The target is the hydrogenase maturation protease from Synergistales.

Target sequence: MDADIHVWGIGNDIMGDDGVGIFVAKMLRRLSPSNIKVRICESVPENFISKSTMKDIRKLVIVDAAQMSLPPGSMRRISPIEPQSFISTHGLSFLRLLNHSAKECELIIIGIQPAMTGFSTKLSPLVRRAARELIKMILSGRLCEIPPLTS

Starting minibinder sequence: MKATAEHFRILRELERLFARLVRLQKRAERKEGGGPKAAFVARARERLDEKARNLAETRRILANGSDRSSESMTRIMRKIRKQMKRLIRRLEAI

Computed backbone of the complex, before any changes:
Amino acid sequence: MDADIHVWGIGNDIMGDDGVGIFVAKMLRRLSPSNIKVRICESVPENFISKSTMKDIRKLVIVDAAQMSLPPGSMRRISPIEPQSFISTHGLSFLRLLNHSAKECELIIIGIQPAMTGFSTKLSPLVRRAARELIKMILSGRLCEIPPLTS
Amino acid sequence: MKATAEHFRILRELERLFARLVRLQKRAERKEGGGPKAAFVARARERLDEKARNLAETRRILANGSDRSSESMTRIMRKIRKQMKRLIRRLEAI
Repeated sequence: MDADIHVWGIGNDIMGDDGVGIFVAKMLRRLSPSNIKVRICESVPENFISKSTMKDIRKLVIVDAAQMSLPPGSMRRISPIEPQSFISTHGLSFLRLLNHSAKECELIIIGIQPAMTGFSTKLSPLVRRAARELIKMILSGRLCEIPPLTS
Repeated sequence: MKATAEHFRILRELERLFARLVRLQKRAERKEGGGPKAAFVARARERLDEKARNLAETRRILANGSDRSSESMTRIMRKIRKQMKRLIRRLEAI
């Protein structure tokens, strides 16, 4: 009995660590695991919020860079419902729309603290290491080990 | 790095795409103001503003030079082009 896990990578891969969600998604797509479906949303995740897109998604993992006032490379699970002390580099304001459209879906939002968000196609070393660890956690079903973001 | 002819060719394409984005965004805002797609149109405005900043930084780098390689800059510019084209398709669908 296989669970479909969908991973959406959000970000801008010309802005340094702001591309971390896209990096994770691209790596997962290359690995092509049978139980994981990947979508590279870039900075327009709202384009993929529709009834037809969402109807068969039971578990959705969203990966994005987030300013959380933590050391670079820190990873946290972000609540989609409660206000958080963080600033998404892409503005996660679409979460209200997503929660309305995906009520039957387990939503897991992973924020990664950036070190550098300048004009670059490369991730900083700390953020790249965090991304690789996240990929391992996704592949092994260990997302529960990621601490929740608390204020 | 010194700007190449290829960089300026891509820059001219980015300028044309951006002008089209501005026109499509204004039309979408008039058409969908207060309508069911207003939230998506507002998010598209945010993406347009990002592309404006990307284009400004591109112009600055090509005019003043940079430590990055010519290939790295070409790669960045091609990604901006792809992002602009994707946004155009979204706005045309509204």

All structures and binding effects described here are computed predictions, and nothing has been measured.

The first mutant carries p.Arg90Tyr in helix 3 of the binder and is predicted to be beneficial. The original arginine lies against target Asn47 and forms a hydrogen bond with it. Tyrosine gives up that bond but rests against both Asn47 and Glu46 of the target. Elsewhere, binder Ala39 reaches target Leu97, and binder Arg43 gains hydrogen bonds to the backbone of target Ser43 and His90. The ring may suit this loop surface and help the neighbouring helix settle. This mutant becomes the baseline.

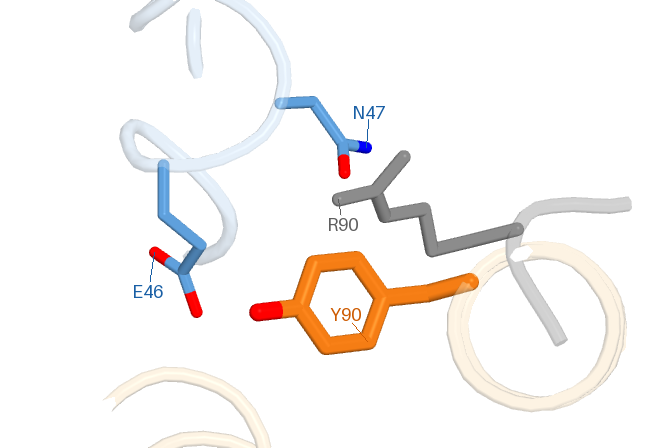
Binder mutation p.Arg90Tyr, with the old side chain in gray, the new one in orange, and target Glu46 and Asn47 in blue. Throughout, dashed lines are the polar contacts of just the one model drawn; the description keeps to bonds found in a majority of the models.

In the same helix, p.Gln83Arg is predicted to be deleterious. The baseline glutamine makes a hydrogen bond to target Asn12. With arginine, the binder cannot be placed reliably on the target, so there are no new contacts to interpret. A longer, charged side chain may fit poorly where a neutral amide serves. Gln83 is retained.

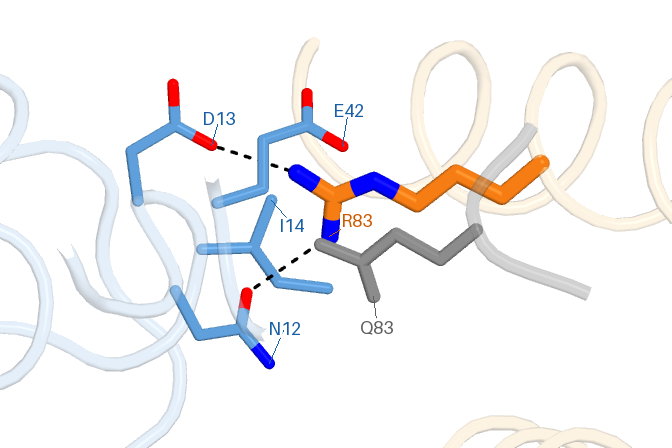
Binder mutation p.Gln83Arg beside target Asn12, Asp13, Ile14 and Glu42.

The mutation p.Thr58Phe, in binder helix 2, is also predicted to be deleterious. Threonine only grazes target Phe119, and the phenylalanine mutant yields no trustworthy arrangement of the complex. Aromatic rings can pair favorably, but they need room, and one possibility is that this position has too little. The baseline is unchanged.

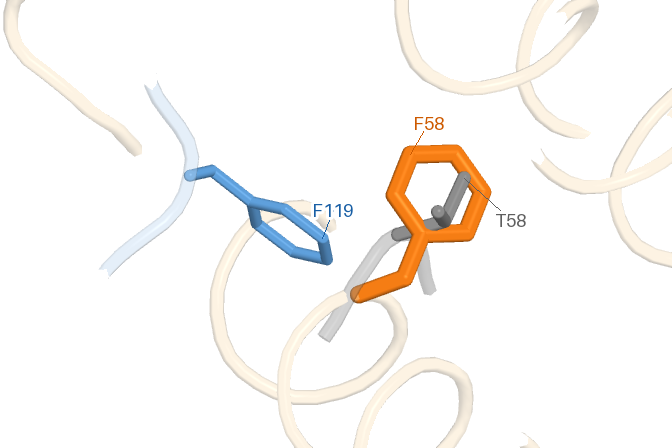
Binder mutation p.Thr58Phe with target Phe119.

In a binder loop, p.Arg68Ser is predicted to be neutral. Arginine donates a hydrogen bond to the backbone of target Phe119, whereas the short serine makes no lasting contact. Binder Ala39 also leaves target Leu97, and binder Arg43 loses its bond to the backbone of target Ser43. These interactions appear dispensable here, but removing them brings no advantage, so Arg68 stays.

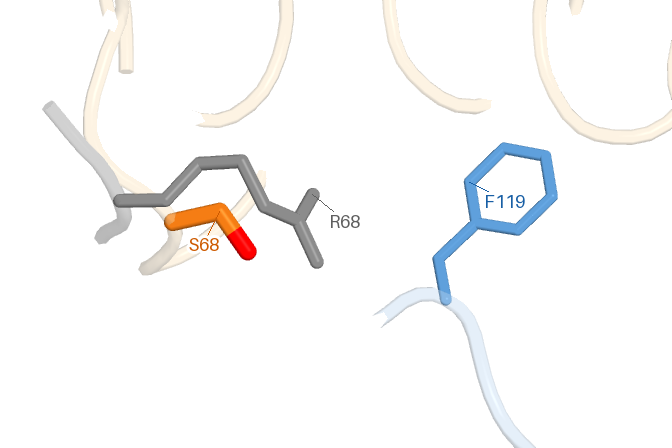
The binder loop at p.Arg68Ser, shown with target Phe119.

A neutral effect is likewise predicted for p.Arg47Gln in helix 2. Arginine lies against target Val44 and forms a salt bridge with target Glu46. Glutamine instead touches target Ser43 and bonds to its backbone, while binder Arg86 picks up the Val44 contact and binder Ala39 loses target Leu97. One polar interaction seems to substitute for another, and the mutation is not adopted.

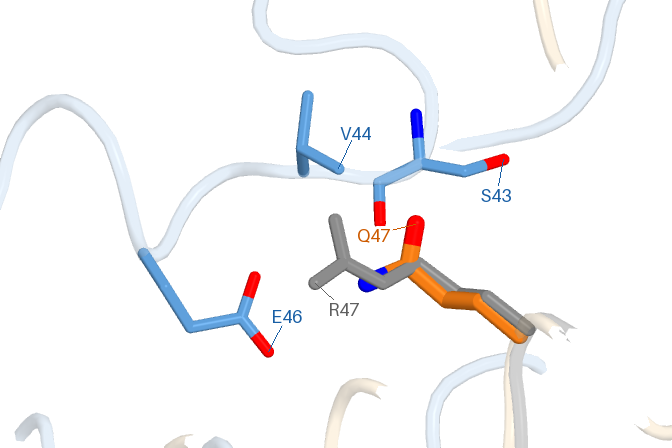
Binder mutation p.Arg47Gln near target Ser43, Val44 and Glu46.

One turn earlier in helix 2, p.Arg43Thr is predicted to be neutral. The arginine looks well connected: it bonds to the backbone of target Ser43 and His90, lies against His90 and Glu46, and forms a salt bridge with the latter. Threonine keeps only a simple contact with Glu46. Polar groups must shed water to pair with each other, which may explain why so elaborate a network yields little net benefit. The baseline keeps arginine.

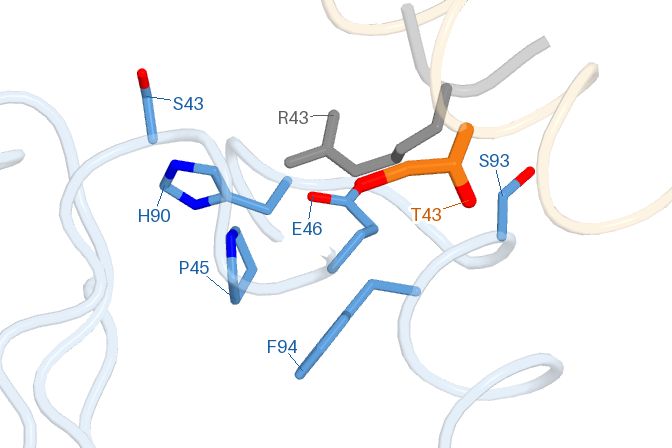
Binder mutation p.Arg43Thr among target residues including Ser43, Glu46 and His90.

At the same position, p.Arg43Tyr is predicted to be strongly beneficial. Tyrosine preserves a hydrogen bond to the backbone of target Ser43 but exchanges the Glu46 and His90 contacts for Ser93, Phe94 and Leu97 on a target helix. Covering this largely nonpolar patch with a ring plausibly offers something that neither arginine nor threonine does.

The surroundings adjust as well. Binder Phe40 meets target Phe48, binder Glu50 shifts its hydrogen bond from target Asn12 to His90, and binder Arg86 bonds to the backbone of target Val44. Binder Arg47 loses its salt bridge to target Glu46. This mutant, with Tyr43 and Tyr90, becomes the baseline.

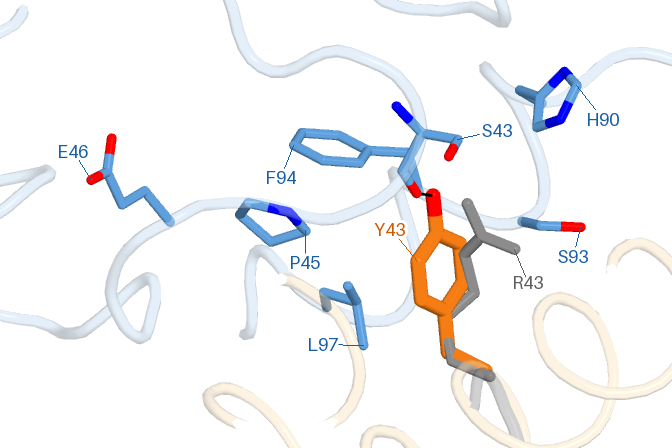
Binder mutation p.Arg43Tyr with target residues including Ser43, Glu46, Ser93, Phe94 and Leu97.

Further along helix 2, p.Thr58Val is predicted to be neutral. Valine is close to threonine in size but wholly nonpolar, and it turns a glancing contact with target Phe119 into a fuller one. Meanwhile, binder Tyr90, Ala93 and Ile94 lose touch with target Phe48, perhaps offsetting any gain. The contrast with phenylalanine suggests that size matters more than polarity here. Thr58 remains.

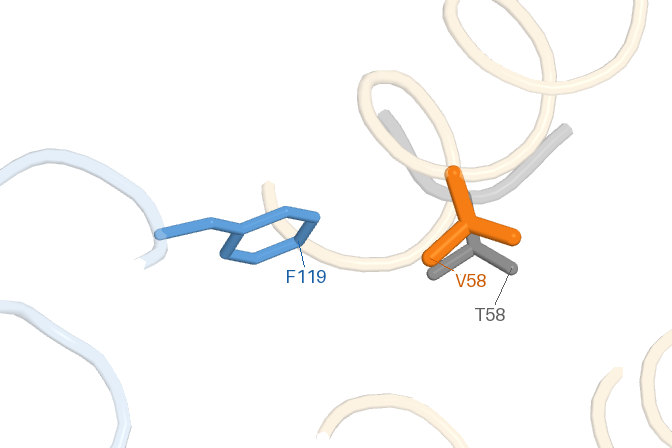
Binder mutation p.Thr58Val next to target Phe119.

The helix 3 mutation p.Ile80Leu is predicted to be beneficial. Isoleucine contacts target Ile14 and Phe119, while leucine contacts only Ile14. Binder Asn54 now also reaches Ile14, and binder Tyr43 adds target Pro45. Against this, binder Glu50 approaches the similarly charged target Asp18, binder Arg86 loses its salt bridge to target Glu46, and binder Phe40 leaves target Phe48. The contacts alone do not explain the gain, although the different branching of leucine may let the helices sit better. Leu80 joins both tyrosines in the baseline.

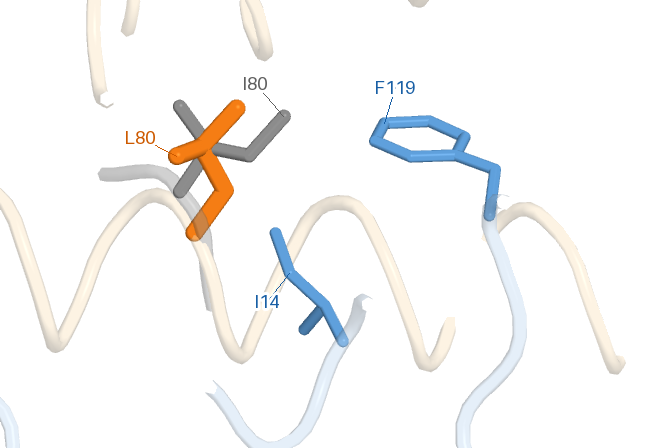
Binder mutation p.Ile80Leu with target Ile14 and Phe119.

In helix 1, p.Glu32Ala is predicted to be neutral. Neither glutamate nor alanine makes a persistent contact with the target, so the lost charge has no direct partner to affect. Small shifts elsewhere, including a hydrogen bond from binder Arg86 to the backbone of target Cys41, bring no evident advantage. The baseline stands.

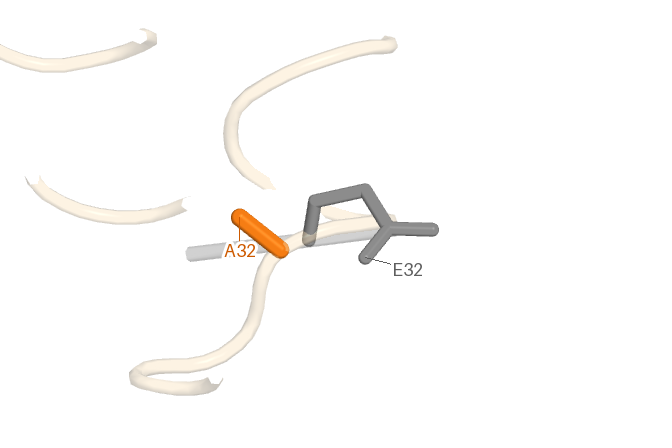
Binder mutation p.Glu32Ala, with no target residue near enough to be drawn.

For p.Ala39Val in helix 2, the prediction is again neutral. Alanine just brushes target Leu97, whereas valine reaches Arg96, Leu97 and His100. Neighbouring binder Phe40 also gains target Phe48 and His100. These additions may be too peripheral to matter, and they show that a broader interface need not improve predicted binding. Ala39 is kept.

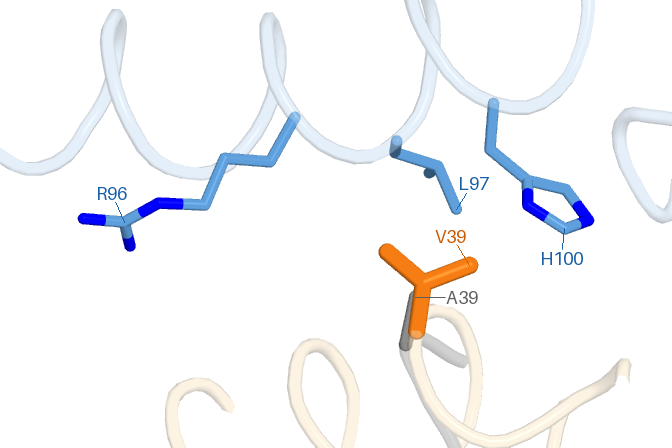
Binder mutation p.Ala39Val beside target Arg96, Leu97 and His100.

The mutant with p.Glu46Thr, in binder helix 2, is predicted to be neutral. Glutamate forms a hydrogen bond with target Ser93 and a salt bridge with target Arg96, while threonine scarcely reaches Ser93. A new bond from binder Arg47 to the backbone of target Gly11 may compensate, or the original pairs may gain little over contact with water. The mutation is set aside.

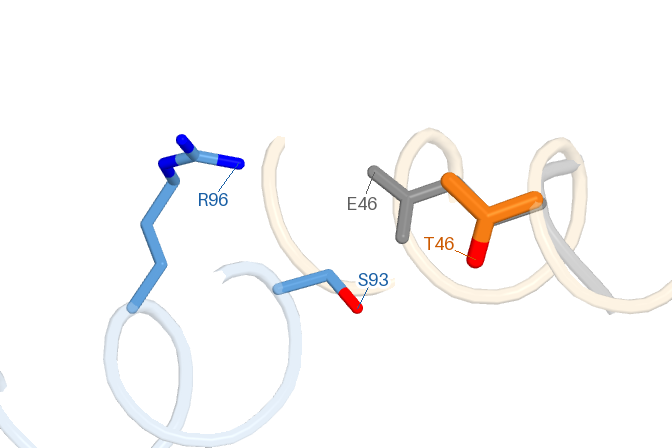
Binder mutation p.Glu46Thr with target Ser93 and Arg96.

Removing a charge from helix 2 through p.Glu57Gln is predicted to be neutral. Both side chains rest against target Phe119. Their shapes are nearly identical, so the contact probably depends on the body of the side chain more than on its terminal charge. The baseline retains Glu57.

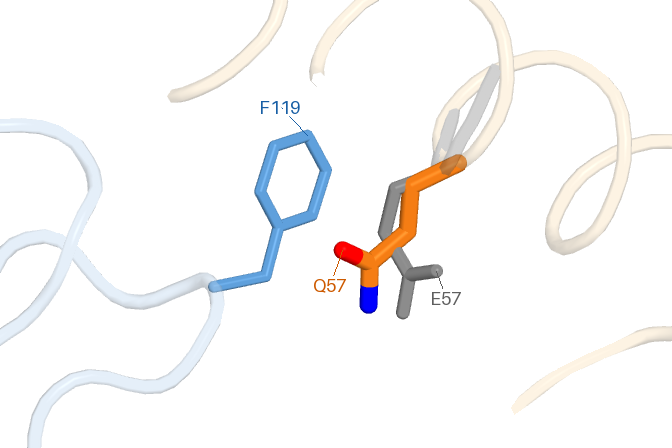
Binder mutation p.Glu57Gln alongside target Phe119.

One turn further on, p.Ile61Val is predicted to be neutral too. Isoleucine touches target Phe119, but the shorter valine has no stable contact, and binder Asn54 also loses that ring. Gains elsewhere, such as binder Phe40 meeting target Phe48, may balance this, or position 61 may simply lie at the rim of the site. Ile61 stays.

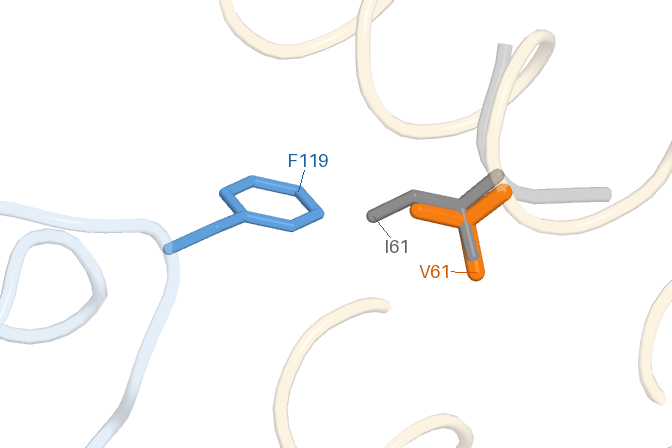
Binder mutation p.Ile61Val shown with target Phe119.

In helix 3, the predicted effect of p.Arg75His is neutral. Arginine and histidine each lie against target Thr121, and binder Tyr43 trades target Pro45 for Val44. Because the arginine has no salt bridge to the target, its length and charge appear unnecessary for this contact. The mutation is not carried forward.

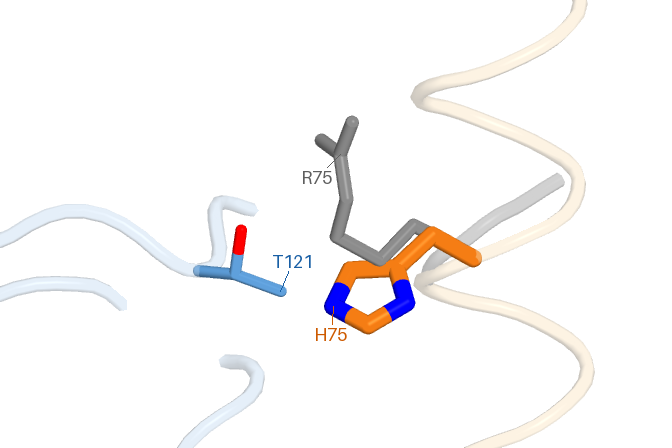
Binder mutation p.Arg75His next to target Thr121.

At the adjacent position, p.Ile76Arg is predicted to be strongly deleterious. Isoleucine contacts both Ile14 and Phe119 of the target, spanning nonpolar side chains from separate loops. Arginine retains only Phe119. Binder Arg68 also loses its bond to the Phe119 backbone, and binder Arg75 leaves target Thr121. The likely cause is a charge introduced into a hydrophobic contact, and a salt bridge gained between binder Arg86 and target Glu46 does not make up for it. Ile76 is retained.

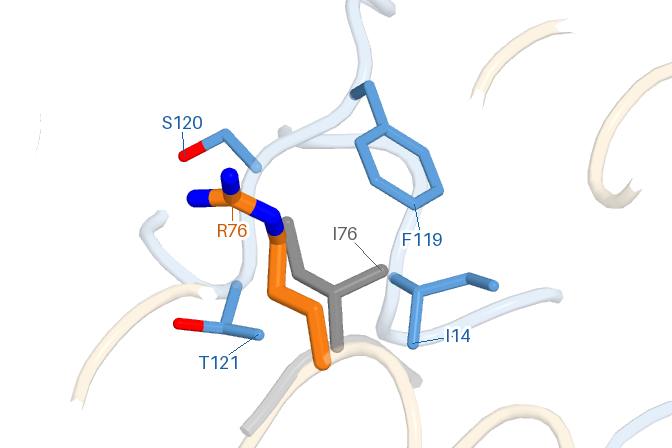
Binder mutation p.Ile76Arg among target Ile14, Phe119, Ser120 and Thr121.

The related mutation p.Ile76Lys is also predicted to be strongly deleterious. Lysine keeps target Phe119 and loses target Ile14. The same contacts of binder Arg68 and Arg75 disappear, and binder Asn54 parts from Phe119. The agreement between these mutants suggests that a flexible, positively charged chain cannot replace a compact hydrocarbon here. The baseline is unchanged.

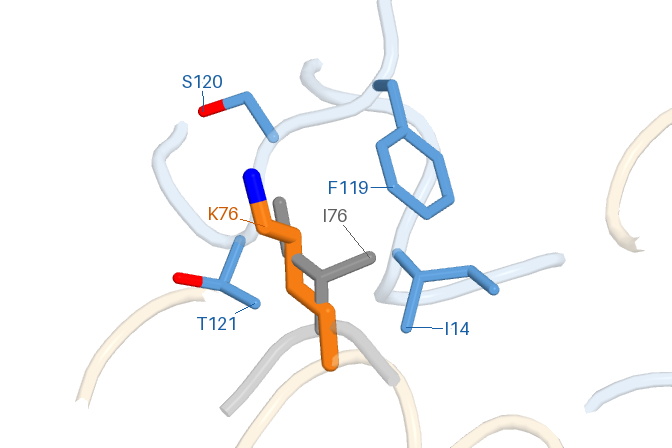
Binder mutation p.Ile76Lys with target Ile14, Phe119, Ser120 and Thr121.

Back in helix 2, p.Tyr43Gln is predicted to be deleterious. In the baseline, tyrosine covers target Pro45, Ser93, Phe94 and Leu97, whereas glutamine reaches only Ser93. Binder Glu50 loses its hydrogen bond to target His90, and binder Gln83 loses target Ile14. Although binder Ala39 moves against target Leu97, the result supports the inference that the ring is valuable for the nonpolar surface it covers. Tyr43 stays.

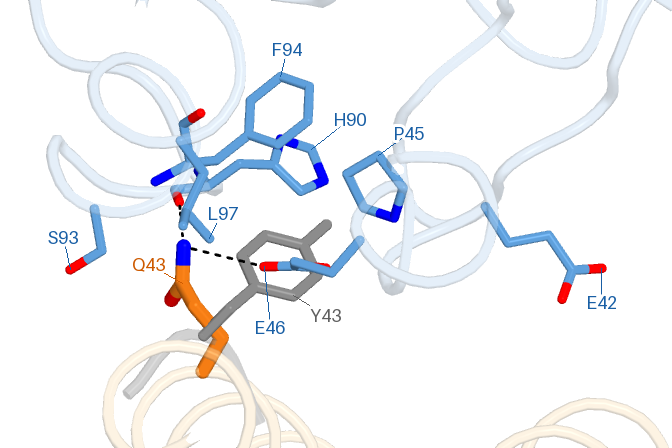
Binder mutation p.Tyr43Gln with target residues including Pro45, Ser93, Phe94 and Leu97.

The best design overall combines p.Arg43Tyr, p.Ile80Leu and p.Arg90Tyr. Together they are predicted to be strongly beneficial relative to the start, and the interface is modelled with confidence.

Final minibinder sequence: MKATAEHFRILRELERLFARLVRLQKRAERKEGGGPKAAFVAYARERLDEKARNLAETRRILANGSDRSSESMTRIMRKLRKQMKRLIRYLEAI

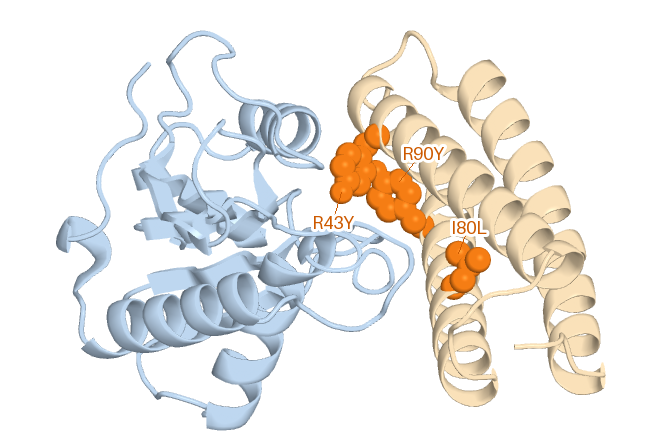
The whole final complex, with the target in pale blue, the binder in pale orange and the side chains that differ from the start as orange spheres.

The predictions favor a binder whose helices 2 and 3 cover two largely nonpolar regions of this target. At target Pro45, Phe94 and Leu97, binder position 43 does best with the aromatic ring of tyrosine. At target Ile14 and Phe119, the preference is for compact hydrophobic side chains, with isoleucine at binder position 76 and leucine at 80. Tyrosine is also favored over arginine at binder position 90, where it finally rests on target Val44 and Pro45. Glutamine suits binder position 83, forming hydrogen bonds to target Asn12 and Asp13.

The changes to avoid, by these predictions, are a positive charge at binder position 76, arginine at 83, a bulky ring at 58 and loss of the ring at 43. Binder positions 32, 39, 46, 47, 57, 61, 68 and 75 each tolerate the one substitution tried, even where a salt bridge or hydrogen bond is lost. Predicted binding therefore seems to depend more on well-fitted nonpolar side chains at a few positions than on accumulating polar contacts around them.